# Fitting a nanobody to alkylmercury lyase

A tryptophan on a helix of bacterial alkylmercury lyase was the landmark of this binding site, surrounded by nonpolar side chains and proline-containing loops. All structures and binding outcomes here were computational estimates, and none was measured.

Target sequence: MIDQDLTQQAFTTILKHFVATGRAPHYGELANALEVGMEEAREVQRAAVEASPIASCWLAHDTDHIESYAPFSNVPTQYLISVDGTRKWYGQCGMESLAVRWLFPGQEVVVESRCLDCGESIRVRARDEEILEIEPETAVGYMPSPFAASRVGSAAFN

Starting nanobody: EVQLQASGGGLVQAGGSLRLSCAASRSVISMFLLGWYRQAPGKQRELVASINILGLIYYPDSVKGRFAISRDNAENTVYLQMNSLKPEDTAVYYCNTGDPGDETFWGQGTQVTVSS

Predicted structure:
Amino acid sequence: MIDQDLTQQAFTTILKHFVATGRAPHYGELANALEVGMEEAREVQRAAVEASPIASCWLAHDTDHIESYAPFSNVPTQYLISVDGTRKWYGQCGMESLAVRWLFPGQEVVVESRCLDCGESIRVRARDEEILEIEPETAVGYMPSPFAASRVGSAAFN
Amino acid sequence: EVQLQASGGGLVQAGGSLRLSCAASRSVISMFLLGWYRQAPGKQRELVASINILGLIYYPDSVKGRFAISRDNAENTVYLQMNSLKPEDTAVYYCNTGDPGDETFWGQGTQVTVSS
Repeated sequence: MIDQDLTQQAFTTILKHFVATGRAPHYGELANALEVGMEEAREVQRAAVEASPIASCWLAHDTDHIESYAPFSNVPTQYLISVDGTRKWYGQCGMESLAVRWLFPGQEVVVESRCLDCGESIRVRARDEEILEIEPETAVGYMPSPFAASRVGSAAFN
Repeated sequence: EVQLQASGGGLVQAGGSLRLSCAASRSVISMFLLGWYRQAPGKQRELVASINILGLIYYPDSVKGRFAISRDNAENTVYLQMNSLKPEDTAVYYCNTGDPGDETFWGQGTQVTVSS
């Protein structure tokens, strides 16, 4: 029987670890952070991943190790994320990669990737609710939401 | 879908204070970003306070030290305490939330008018 408060604490603790280190915690690190035993940490980690409202959370196949935890990837992807010039994070897709800016308020976030259609390099620089630069500018034309002008970060890159 | 309803606006003299409330239709503790925004006539909407799922708070320099965001998880409510108000703070104020990989819906705003 898994405590709902502990599951919520695990959820935010995993995100805090990504923010600080660029990687997911091992469930032993999670155990220490939550002040619980190793077995309980494994169970609550699984519960947090499974209860996530965001589809991009999962454990690596047949393990208890986090592979994806939205907005982050625990393995290298084409979505390279820098914060204030430090490149340390990976995203799962363009929209999730831009959501990383909300975990670093006031800081400059840069997402670099490849166009899904043509393979051309794409670079987006953002801070909070502002898109500061998009290279190439044509990448803006693939923003699917009518509300994207005020909250860019929900569009897939093409 | 999360519905966010901002209230508490009004007319206030410069130097005065006002507290805005934002009631949410779901738990605010699970929302990735909660923010207060404002839009003055002829200007773009701008962020004036945010609190993220990790509890980190941000203010732009224009309001830092004068505005304070807080949330009450038991009441599913986010607050904006505005002190030392200036005429340039006159705007419609909105609250909103953000989640990774999805769009959010702008709710109704509340008018704040600061007279000199």

Numbering runs sequentially along each chain, without an antibody scheme. At the start, the binder's F32 and L33 in CDR1 lay against that tryptophan, target W102, while N52 in CDR2 hydrogen-bonded to its backbone. Each design made one change to the current lead, initially this starting nanobody.

## P100D

Per the model, P100D probably impaired recognition of the target severely. The CDR3 proline had rested against target I54 and A99, whereas the aspartate design could not be placed reliably. A charge presumably suited this nonpolar patch poorly.

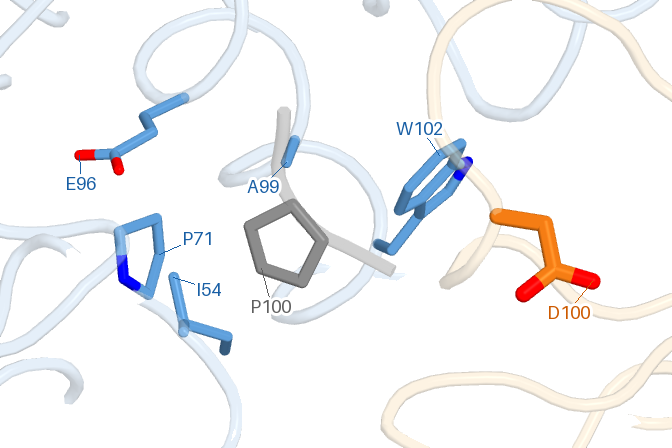
P100D laid onto the earlier pose, with the old side chain gray, the new one orange, and target I54, P71, E96, A99 and W102 blue. Each close-up shows one of several predicted models, with close polar atoms joined by dashes; a bond that most other predictions lack is treated as absent in the text.

## L54M

With L54M in place, predicted engagement was worse than for the current lead. In a shifted pose, this CDR2 residue kept target L15, K16 and L103 but traded T12 for V19. Branched leucine may have fitted the helical surface better than the longer, more flexible methionine.

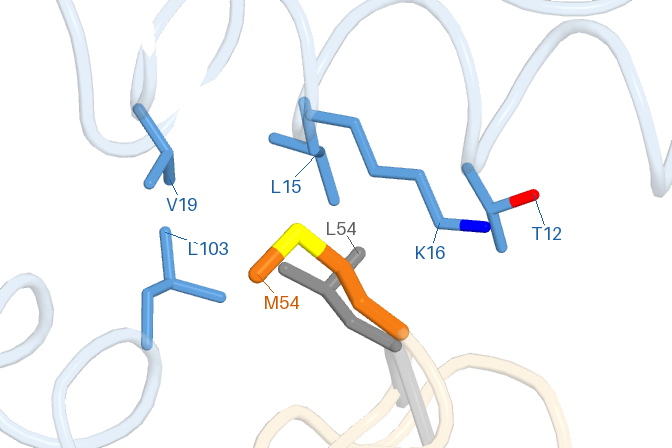
L54M beside target T12, L15, K16, V19 and L103.

## D102S

Following D102S, the complex showed improved binding in the model, and this design became the current lead. The CDR3 aspartate had made no consistent contact. Serine sat against target M95 and hydrogen-bonded to R101 and the backbone of M95 and A99, suggesting that a small, neutral hydroxyl could approach where a carboxylate could not. The pose also moved, with binder T104 meeting target W102 and binder P100 leaving target A99.

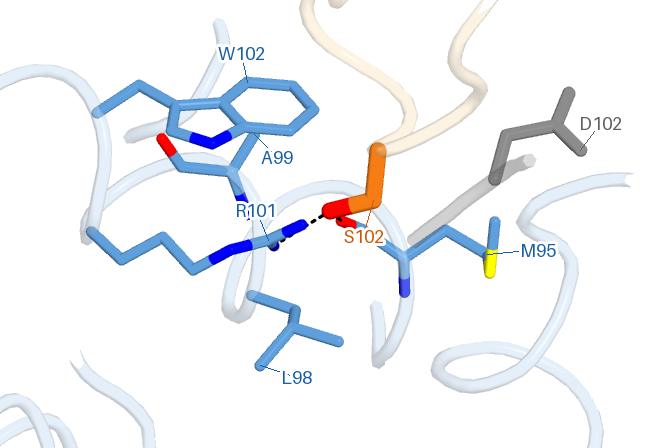
D102S, with the old binder laid onto the new pose, near target M95, L98, A99, R101 and W102.

## S30H

S30H was predicted to enhance recognition, and it joined D102S in the current lead. The CDR1 serine had contacted only target P53. Histidine kept that contact, reached F11 and A51, and hydrogen-bonded to Q8 and the A51 backbone. Its ring probably helped by offering both a packing surface and polar nitrogens.

Elsewhere, the backbone of binder I29 gained a hydrogen bond to target Q8, and binder I53 and P100 picked up target T12 and P53, respectively. Binder S102 gave up its bonds to the target backbone.

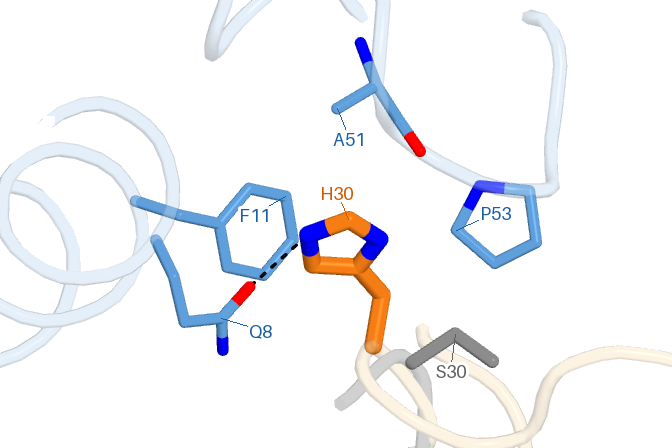
S30H among target Q8, F11, A51 and P53.

## L56V

With L56V, the modelled target was engaged about as well as by the current lead, which was retained. Both side chains at this CDR2 position met target P105, so the shorter one apparently sufficed.

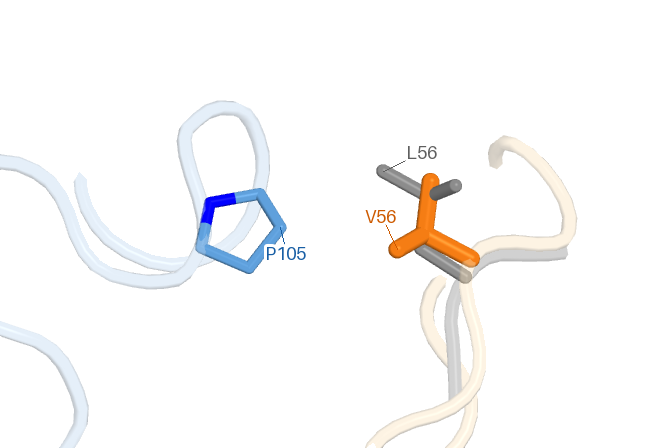
L56V next to target P105.

## G98I

Following G98I, computed binding was far poorer. The CDR3 glycine had only grazed target W102. Isoleucine made fuller contact, but binder F32 lost its hold on that tryptophan. Binder Y37 also left target E129, and binder S102 left target L98 while regaining a bond to the M95 backbone. The added bulk probably crowded its neighbours.

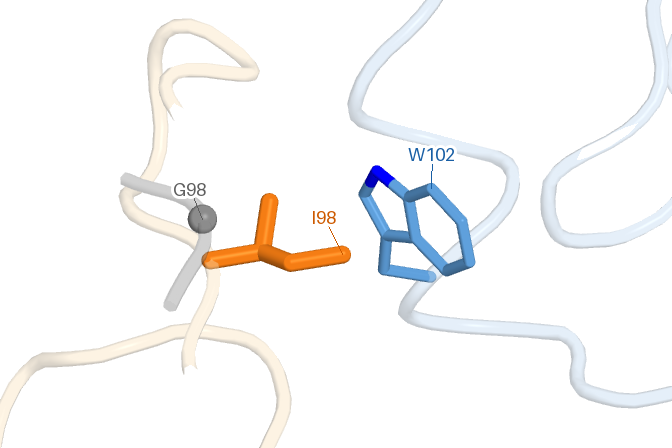
G98I beside target W102.

## Y58H

Per the model, Y58H probably left recognition intact, and it was not carried forward. This CDR2 tyrosine had touched target P105 and G106 at the start but had no lasting contact in the current lead, and histidine made none either. Binder Y37 lost target E129 at no evident cost.

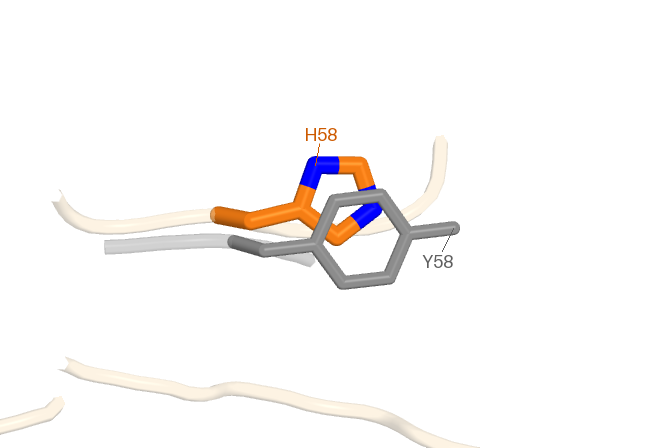
Y58H, with no target residue close enough to draw.

## S102I

With S102I in place, predicted engagement fell far below that of the current lead. Serine had lain against target L98 and A99 and hydrogen-bonded to R101, but isoleucine found no stable partner. The pose shifted, and although binder P100 regained target A99, binder H30 lost its bond to target A51, and binder F32 and I53 left target L15 and T12, respectively. As with aspartate, the likely lesson was that this CDR3 position suited a small, neutral polar group.

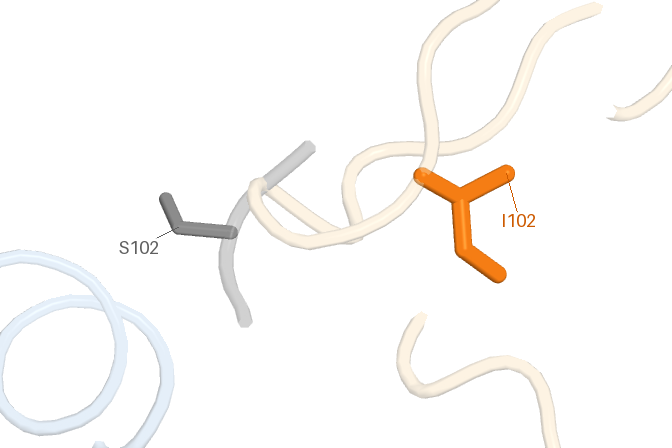
S102I, with the old binder laid onto the new pose and no target residue near enough to draw.

## P100A

Following P100A, the complex showed impaired binding in the model. Proline by now sat against target P53, I54 and A70, whereas alanine merely brushed I54, A70 and nearby residues. Binder S102 recovered its bonds to the target backbone, but I29 and H30 lost their hydrogen bonds to the target. The proline ring may have both filled space and steadied CDR3.

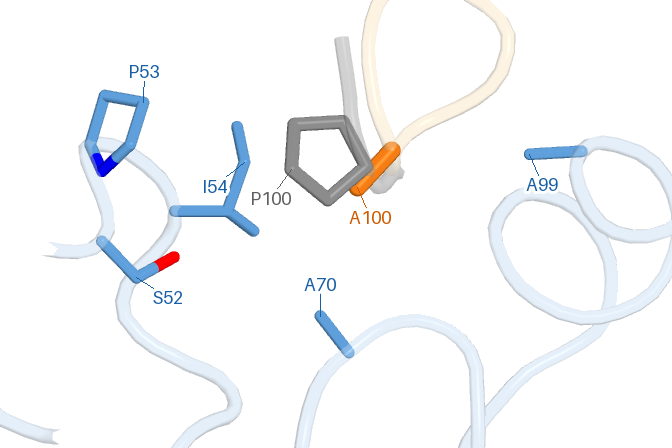
P100A near target S52, P53, I54, A70 and A99.

## P100V

P100V was predicted to impair recognition greatly. Valine kept target I54 and A70 and exchanged P53 for P71, while binder H30 lost target A51 and binder F32 lost target A99. Since charged, small and branched replacements had all fared worse, proline's shape and backbone constraint seemed to matter beyond its nonpolar character.

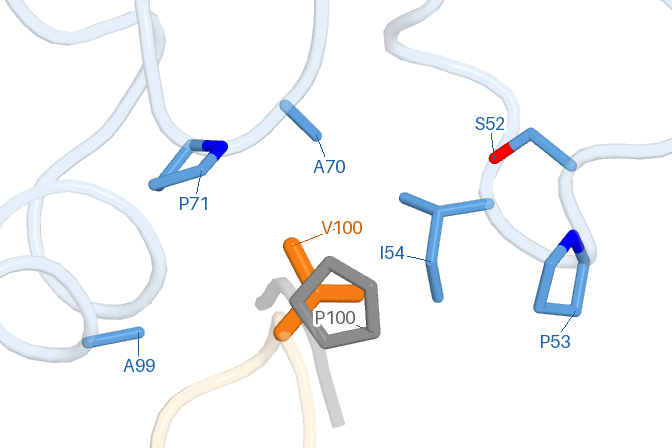
P100V near target S52, P53, I54, A70, P71 and A99.

## F32Y

With F32Y, the modelled target was engaged less well than by the current lead. The CDR1 phenylalanine had nestled among target L15, P71, A99, W102 and L103. In a shifted pose, tyrosine reached F11 and hydrogen-bonded to the A70 backbone, but left A99, W102 and L103. Binder I53 also lost target T12. Satisfying the hydroxyl perhaps drew the ring from its nonpolar seat.

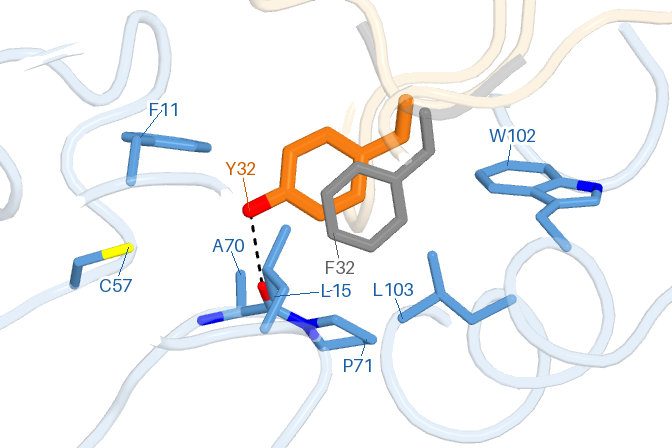
F32Y among target F11, L15, A70, P71, W102 and L103.

## L56I

Following L56I, computed binding was essentially unchanged, and leucine stayed. Isoleucine met target P105 as leucine and valine had, suggesting that this contact was indifferent to branching.

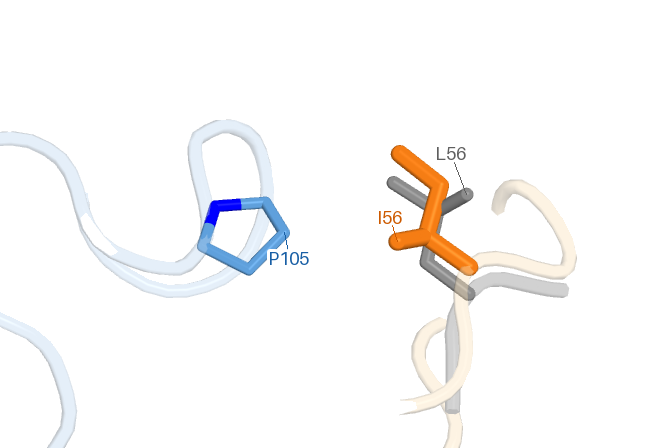
L56I next to target P105.

## N96H

Per the model, N96H probably left recognition much as it was, and it was not kept. The asparagine at the base of CDR3 had no regular target partner, and histidine only skimmed target E129, apparently too lightly to matter.

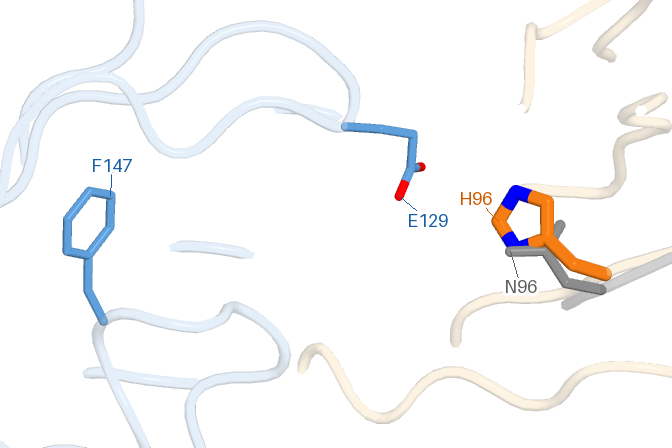
N96H near target E129 and F147.

## D99M

With D99M in place, predicted engagement was weaker than for the current lead. The CDR3 aspartate had lightly touched target I54, A99 and W102, and methionine brushed only A99 and W102, which explained little. The effect may have been indirect: binder H30 lost its bond to target Q8, and binder P100 and S102 left target A70 and L98, respectively, although S102 regained its bonds to the target backbone.

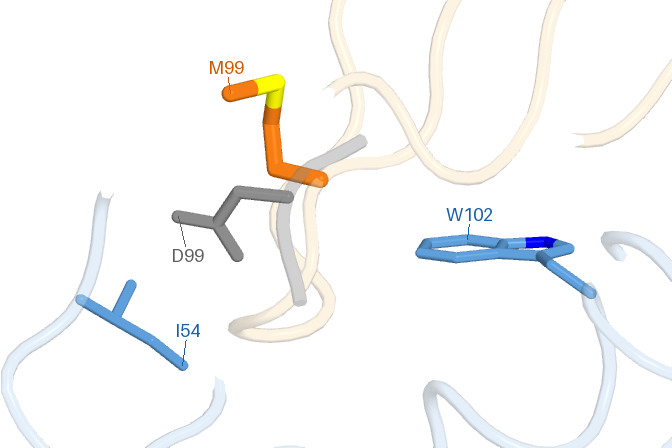
D99M near target I54 and W102.

## I29Y

Following I29Y, the complex showed poorer predicted binding. The CDR1 isoleucine had leaned on target Q8 and hydrogen-bonded to it through its own backbone. Tyrosine touched both Q8 and F11 but lost that bond, and the pose moved. Binder H30 lost its bond to target Q8 and its hold on A51, so the larger ring probably unsettled its neighbour.

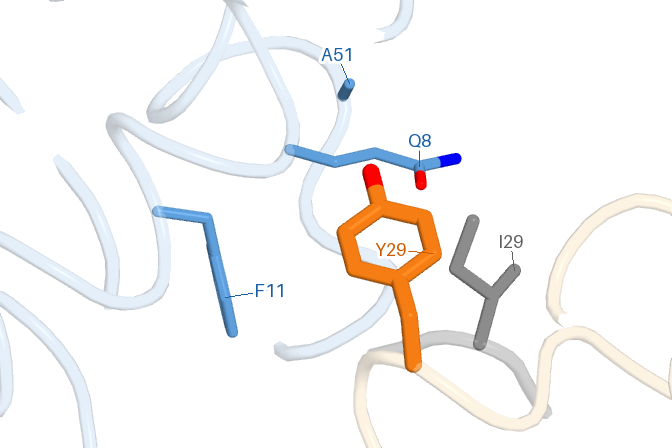
I29Y beside target Q8, F11 and A51.

## The final design: S30H and D102S

The best design carried S30H and D102S. It was predicted to bind far better than the starting nanobody, with moderate confidence in the modelled interface.

Final nanobody: EVQLQASGGGLVQAGGSLRLSCAASRSVIHMFLLGWYRQAPGKQRELVASINILGLIYYPDSVKGRFAISRDNAENTVYLQMNSLKPEDTAVYYCNTGDPGSETFWGQGTQVTVSS

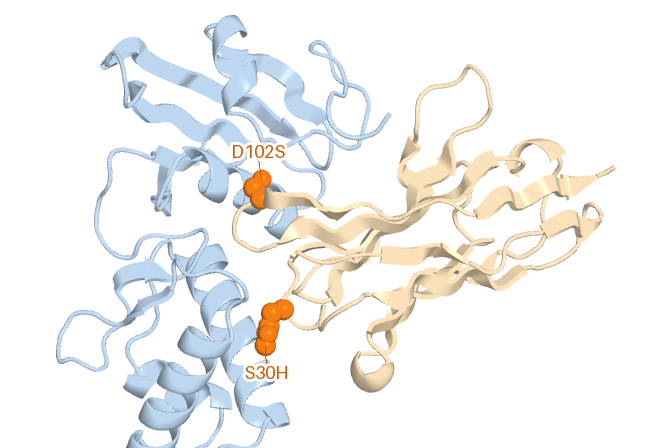
The whole final complex, with the target pale blue, the binder pale orange, and the changed side chains H30 and S102 as orange spheres.

## What this target wanted from a binder

The predictions favored a nonpolar core flanked by well-placed polar groups. In the core, binder F32 supplied a plain aromatic ring against target W102 and its neighbours, and binder P100 a rigid ring against target P53, I54 and A70. On the flanks, the preferred binder residues were histidine at 30, bridging target Q8 and A51, and a small serine at 102, bonding to target R101. In CDR2, leucine did better than methionine at 54, while leucine, valine and isoleucine all served at 56. Binder L33, N52 and T104 also contacted target W102, though they were never varied.

The predictions argued against replacing binder P100, adding a hydroxyl at 32, putting aspartate or isoleucine at 102, or introducing the bulkier residues tried at 29, 98 and 99. Several of those changes gained a local contact while losing others, so a new contact was best judged by what happened across the whole interface.